# Mutating a minibinder against 8-oxo-dGTP diphosphatase

The target was 8-oxo-dGTP diphosphatase from Pseudomonadota.

Target sequence: MCQNSYKLIKLIYSRPILYQSHEIFGSKHIEVAVLVLINHQNRVLLTQRRCDVHLPDYWEFPGGKIESEETPKQALLREIQEELAYQPSQAQAWQKIDYQYPDFSVRLHIFKEHAEQPQVHSNEQQAMQWCAITELSNQQLPPANQGIVDALMQL

Starting binder: QSEEEEEAAYLLYKILKRMYKKGKLSEKEFARILEIMKKLNPKAFLYVVEADKYYNQFGDDDDQ

Structure prediction before any mutation:
Amino acid sequence: MCQNSYKLIKLIYSRPILYQSHEIFGSKHIEVAVLVLINHQNRVLLTQRRCDVHLPDYWEFPGGKIESEETPKQALLREIQEELAYQPSQAQAWQKIDYQYPDFSVRLHIFKEHAEQPQVHSNEQQAMQWCAITELSNQQLPPANQGIVDALMQL
Amino acid sequence: QSEEEEEAAYLLYKILKRMYKKGKLSEKEFARILEIMKKLNPKAFLYVVEADKYYNQFGDDDDQ
């Protein structure tokens, strides 16, 4: 398995036919609320997602799934309170970004809030950082979160 | 092209994760293959990591 697994990975990466033959038109869809929290120093809050032992940790904008009984704002308030002990009550809907994966889709509902000195506290043992907006391009953000950076740079 | 690479990496990851959950792939083998995927195409690997986060929000147990 070990030596043949490496050869298999290289073969699969070089052969798009496998992903075409497994293309699935699913009806699965998830919506997520995301917060762009900007402080008085024009820095945005990023949190580090702790993955399981097999996937690396990564930086992202904080947020979470919108449940079926919630508005996007309600989900934002719930998720940010759970993650950061913070109430982004002044956050305003700013952008929606759609992503299509082979077997599901996601819609990001992006809220933006300017707050002088927001008092955030990690409730889930995640690392936090305040990143200057001008330095966001230097962060290794996943593609959907990179889309938020692109939208910020258009301002 | 990079879109094709991202989707291929994602589909491979789903297959590997299913094999791991069913005990057909050891933890060491799974971790080694993921490290190879990360080294070969770091951008595609981040796509996979983010997609897996969202997918797990469905609570889907089809692999088991």

All structures and binding effects described here were computed, not measured at the bench.

## E4->Q, Y10->Q and I33->P

Flagging binder mutations E4->Q, Y10->Q and I33->P: predicted to bind far more loosely than the starting design. No reliable pose emerged. E4 had rested on target Y19, I33 on target I9, and Y10 on target P102 and D103, hydrogen-bonding to the latter. Proline may have disrupted helix 2, but the three effects could not be separated. The starting design was kept.

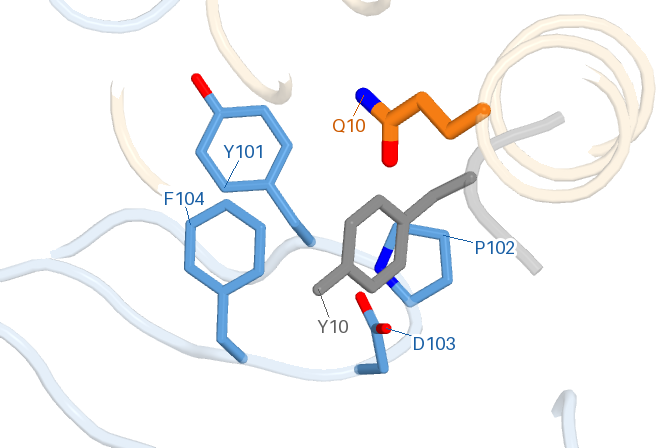
Y10->Q beside target Y101, P102, D103 and F104, with the old side chain gray, the new one orange and target residues blue. Here and below, any dashes link polar atoms that lie close in one sampled model; the description keeps to bonds found in a majority of the models.

## L46->I, V49->A and E50->Q

Versus the starting design, the L46->I, V49->A, E50->Q mutant was predicted to be the stronger binder. In helix 3, I46 kept target P142 and added P56, Y58 and Q140, while the smaller A49 touched only target Y58. Q50 traded hydrogen bonds with target A144 and N145 for one with E60, plausibly because an amide suits an acidic neighbor. All three were carried forward, with credit unassigned.

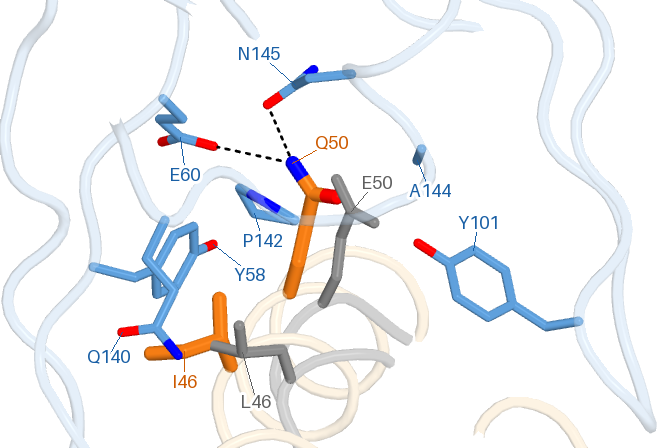
E50->Q and L46->I with target Y58, E60, Q140, P142, A144 and N145.

## E29->Q

The modelled interaction between the target and the E29->Q mutant suffered. Neither side chain at this helix 2 position touched the target consistently. Elsewhere, binder A51 gained target F104 and binder I46 lost target P56, which did not clearly explain the result. E29 stayed.

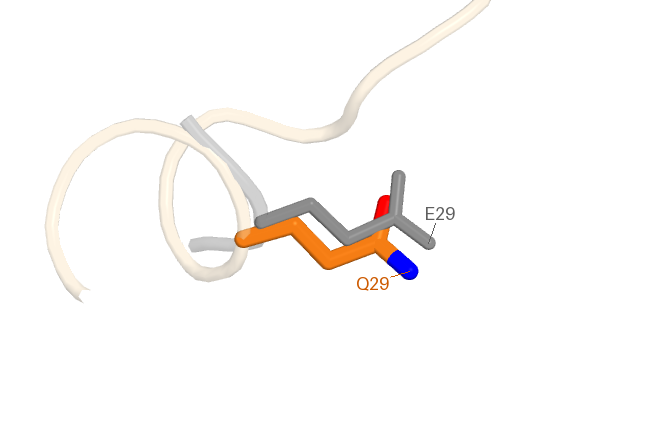
E29->Q, with no target residue near enough to draw.

## K14->R, Q50->E and F58->L

In our computational screen, K14->R, Q50->E and F58->L together left predicted binding about unchanged. R14 kept the salt bridge to target D103, and L58 covered the same target residues as phenylalanine: K28, H29, I30 and F104. E50 exchanged the hydrogen bond to target E60 for bonds to Y101, N145 and the A144 backbone. None was adopted.

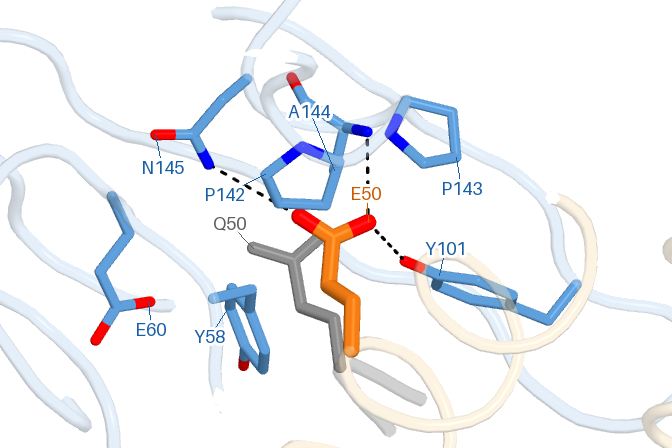
Q50->E among target Y58, E60, Y101, P142, A144 and N145.

## Y55->R

Flagging Y55->R: predicted to bind more tightly than the best design so far. The helix 3 tyrosine had only leaned on target F104. Arginine preserved that contact and added a salt bridge to target D103, which apparently outweighed its proximity to the positive target K28. R55 was carried forward.

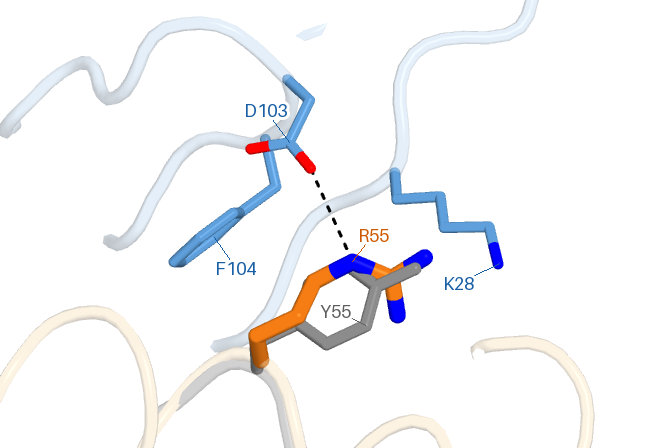
Y55->R with target K28, D103 and F104.

## K14->R

Versus the best design so far, the K14->R mutant was predicted to bind about equally well. Arginine no longer packed against target D103 but still formed the salt bridge from helix 1, suggesting that either positive side chain served. K14 stayed.

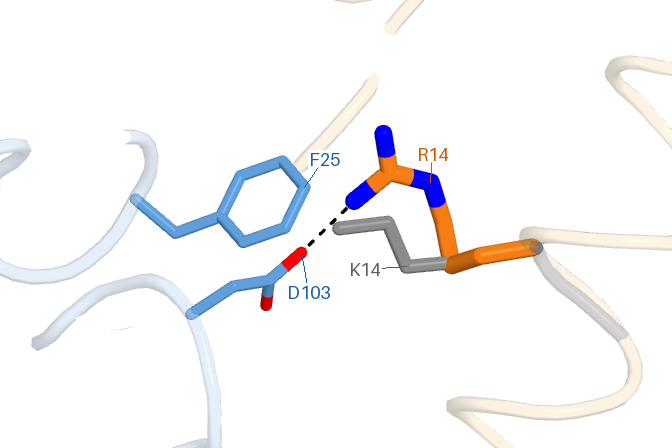
K14->R near target F25 and D103, with the old binder superposed on the new pose.

## E6->R, I46->T and Y54->R

The predicted interaction between the target and the E6->R, I46->T, Y54->R mutant suffered badly, and no dependable pose was found. E6 had only grazed target P143, but I46 had sat against target P56, Y58 and P142, and Y54 against target V32, Y101 and F104. Polar or charged replacements probably suited those largely hydrophobic patches poorly. All three were dropped.

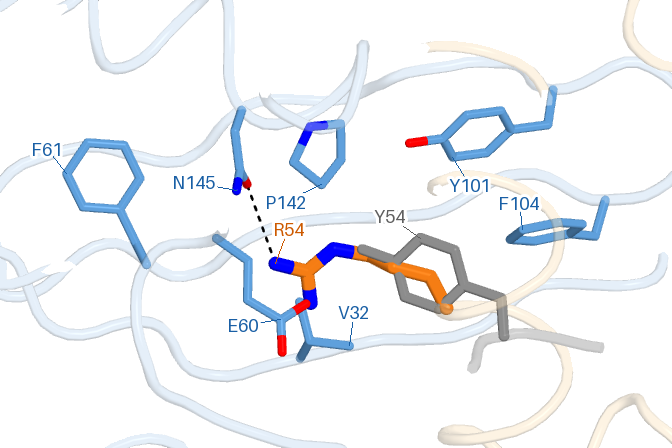
Y54->R with target V32, E60, Y101 and F104.

## K14->R, Q50->E and Y54->F

Our screen predicted that K14->R, Q50->E and Y54->F together would weaken binding. R14 held its bridge to target D103, and F54 kept the tyrosine's partners while adding target V106. E50 bonded to target Y101 and the A144 backbone instead of E60, and binder Y47 lost target Y99. The missing E60 bond was a possible cause, though not an isolated one. The mutant was discarded.

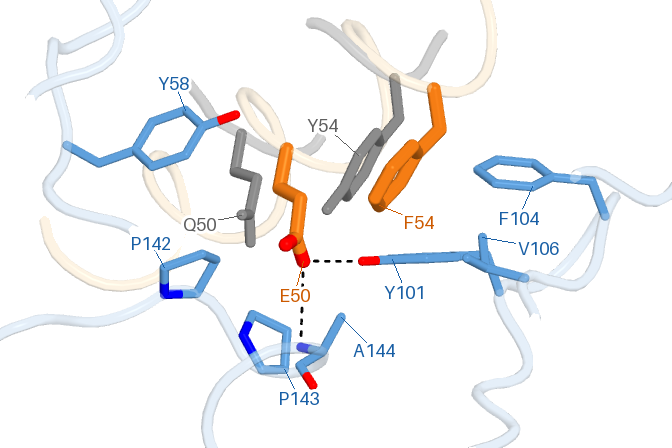
Y54->F and Q50->E with target Y58, Y101, F104, V106, P142 and A144.

## A31->S, Q50->F and Y54->R

Flagging A31->S, Q50->F and Y54->R: predicted to be much looser than the best design so far. S31, like alanine, only brushed target H54. F50 added packing but could not hydrogen-bond to target E60, R54 lost target Y101, and binder I46 came away from target Y58 and P142. Both mutants carrying R54 fared badly, hinting that its hydrophobic surroundings disfavored charge. None of these mutations was kept.

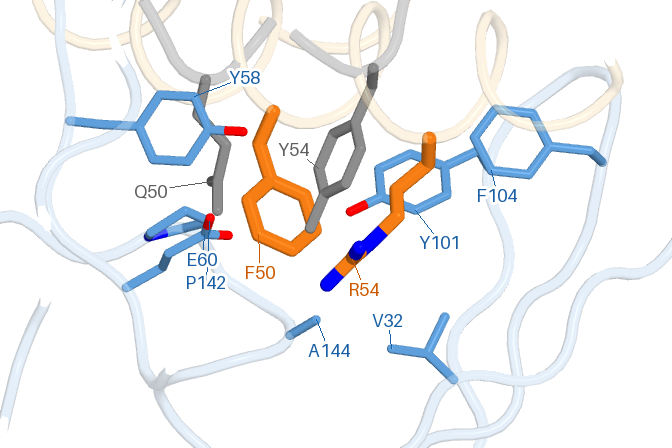
Q50->F and Y54->R with target V32, Y58, E60, Y101, F104 and P142.

## E7->S, L34->S and A51->G

Versus the best design so far, the E7->S, L34->S, A51->G mutant was predicted to be a far weaker binder. Its placement on the target was uncertain. E7 had bridged to target R15 and touched P102, L34 had met target H54, and A51 had met target Y101. Shortening all three side chains probably cost packing, and glycine may have loosened helix 3. The mutant was set aside.

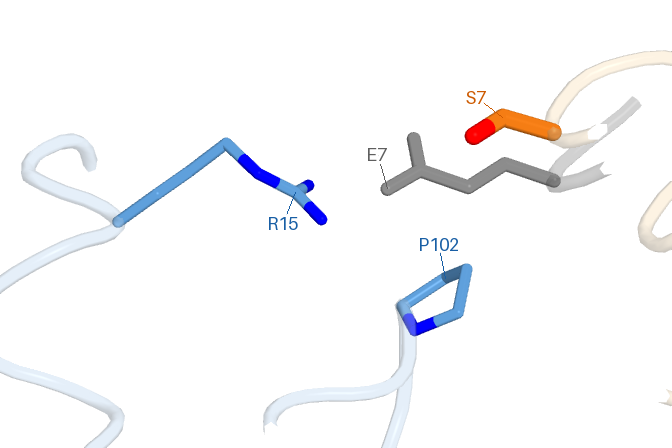
E7->S near target R15 and P102, with the mutant superposed on the earlier design's pose.

## K38->R, Y54->F and F58->L

The computed interaction between the target and the K38->R, Y54->F, F58->L mutant was essentially unaffected. R38 lost lysine's hydrogen bond to the target H54 backbone, F54 added target V106, and L58 gave up target H29. Binder Q50 also lost its bond to target E60, so that bond was apparently not indispensable. Gains and losses may have cancelled, and nothing was adopted.

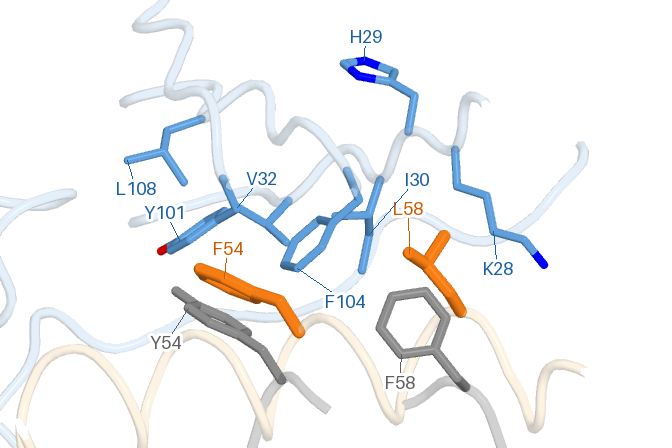
Y54->F and F58->L with target K28, H29, I30, V32, Y101 and F104.

## K14->N, A51->Y and Q57->D

In our screen, K14->N, A51->Y and Q57->D were together predicted to weaken binding. N14 lost the salt bridge to target D103, and D57 kept target K65 but lost I30. The bulky Y51 spread across target Y101 through F104 and hydrogen-bonded to D103, while binder Y10 lost its hold on that loop, perhaps crowded out. All three were dropped.

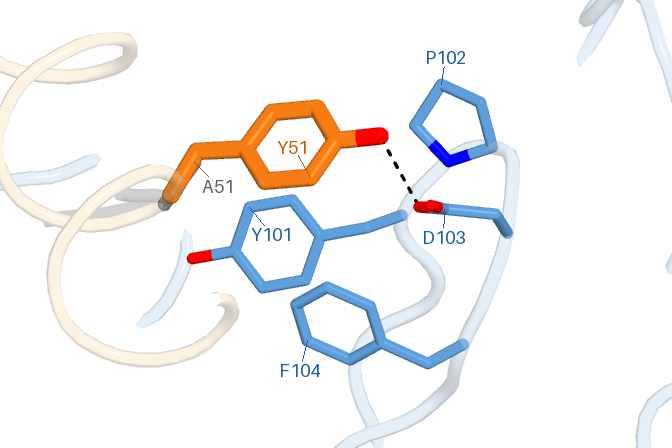
A51->Y against target Y101, P102, D103 and F104.

## Q50->E

Flagging Q50->E: predicted to be looser than the best design so far. Glutamate hydrogen-bonded to target Y101 and the A144 backbone, but lost target Y58 and put a negative charge near target E60, formerly its hydrogen-bond partner. Repulsion was a plausible cause, although the earlier combination with K14->R and F58->L had tolerated E50, so the cost seemed to depend on context. Q50 stayed.

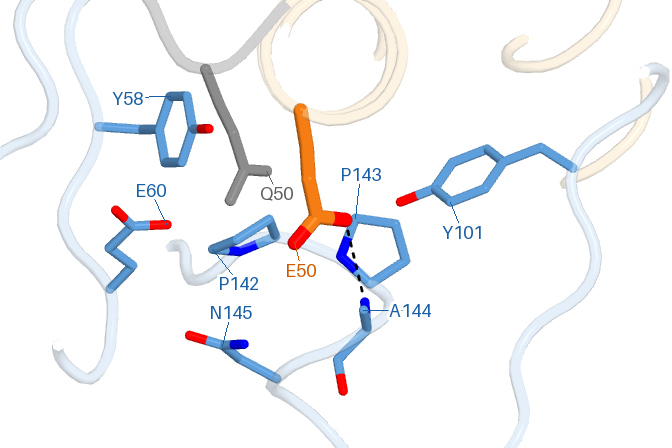
Q50->E with target Y58, E60, Y101, P142 and A144.

## E7->K, A49->V and F58->Y

Versus the best design so far, the E7->K, A49->V, F58->Y mutant was predicted to bind much more weakly. The pose shifted. K7 could not keep the salt bridge to target R15, and V49 added target L55 while binder I46 lost target P56 and Y58. The new binder tyrosine hydrogen-bonded to the backbone of target H29 and I30 but left F104. These new contacts apparently did not offset the losses, and none of the mutations was retained.

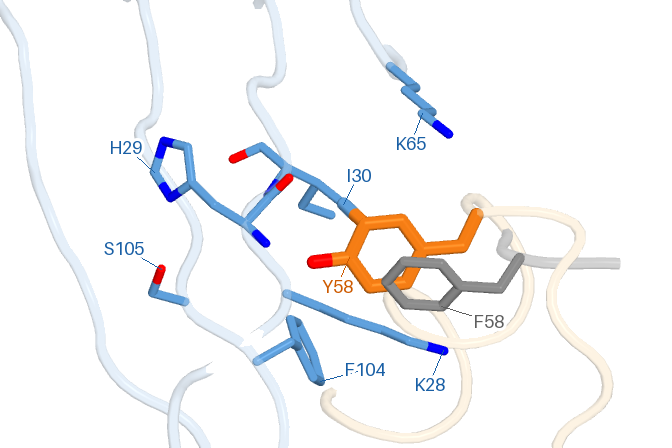
F58->Y near target K28, H29, I30, K65 and F104, with the old binder superposed on the new pose.

## A31->S, F45->M and Q57->M

The modelled interaction between the target and the A31->S, F45->M, Q57->M mutant benefited. S31 hydrogen-bonded to target H54, which it had not done in its earlier combination. M45 kept target P56 but released L55. M57 retained target I30 and the backbone hydrogen bond to K65 and also reached V32, plausibly a good fit for a flexible, nonpolar side chain. No mutation was isolated, and all three were carried forward.

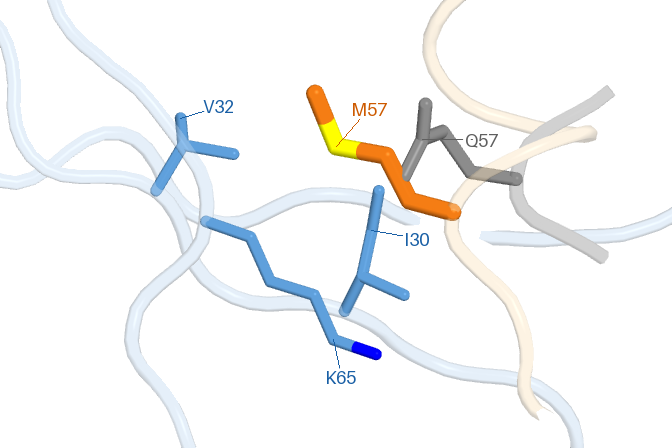
Q57->M with target I30, V32 and K65.

## Y10->H

Our screen predicted that Y10->H would weaken binding. Histidine still touched target P102 and hydrogen-bonded to D103, but no longer packed against D103. The larger tyrosine ring probably covered this loop better, so Y10 stayed.

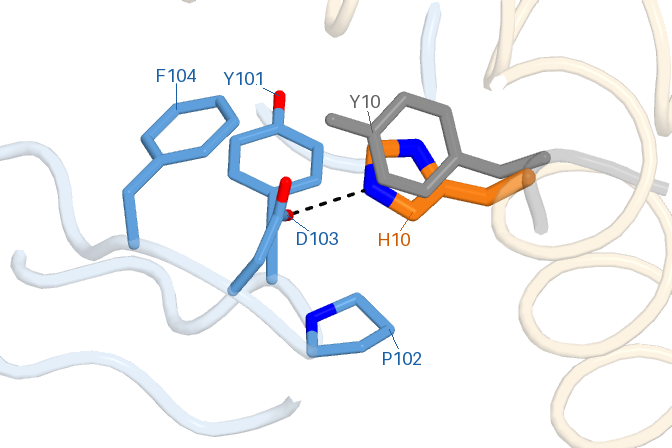
Y10->H beside target Y101, P102, D103 and F104.

## The resulting design

The best design overall carried A31->S, F45->M, L46->I, V49->A, E50->Q, Y55->R and Q57->M. It had a confidently modelled interface and was predicted to bind far better than the start.

Final binder: QSEEEEEAAYLLYKILKRMYKKGKLSEKEFSRILEIMKKLNPKAMIYVAQADKYRNMFGDDDDQ

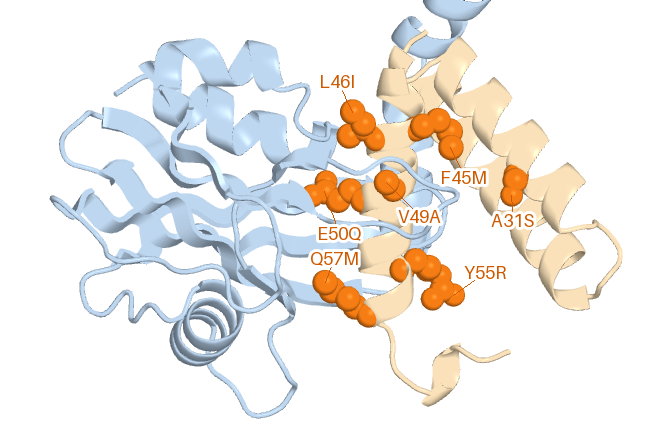
The whole final complex, with the target pale blue, the binder pale orange and side chains that differ from the start as orange spheres.

## What this target wanted from a binder

The predictions favored an interface carried mainly by binder helix 3. Position 54 suited an aromatic ring against target V32, Y101 and F104, and position 50 a neutral amide beside target E60. Nonpolar I46 and small A49 by target Y58, M45 by target P56, and M57 by target I30 and V32 all arrived in favorable combinations. Just past the helix, position 58 accommodated phenylalanine or leucine against target I30 and F104.

Around target D103, the predictions favored arginine at binder position 55, lysine or arginine at 14, and tyrosine at 10. Binder F30, S31 and L34 met target H54 from helix 2.

The models argued against glutamate at binder position 50, histidine at 10 and, for unclear reasons, glutamine at 29. Arginine at 54, proline at 33, glycine or tyrosine at 51, tyrosine at 58 and replacement of E7 also looked best avoided, though each was tested only alongside other mutations.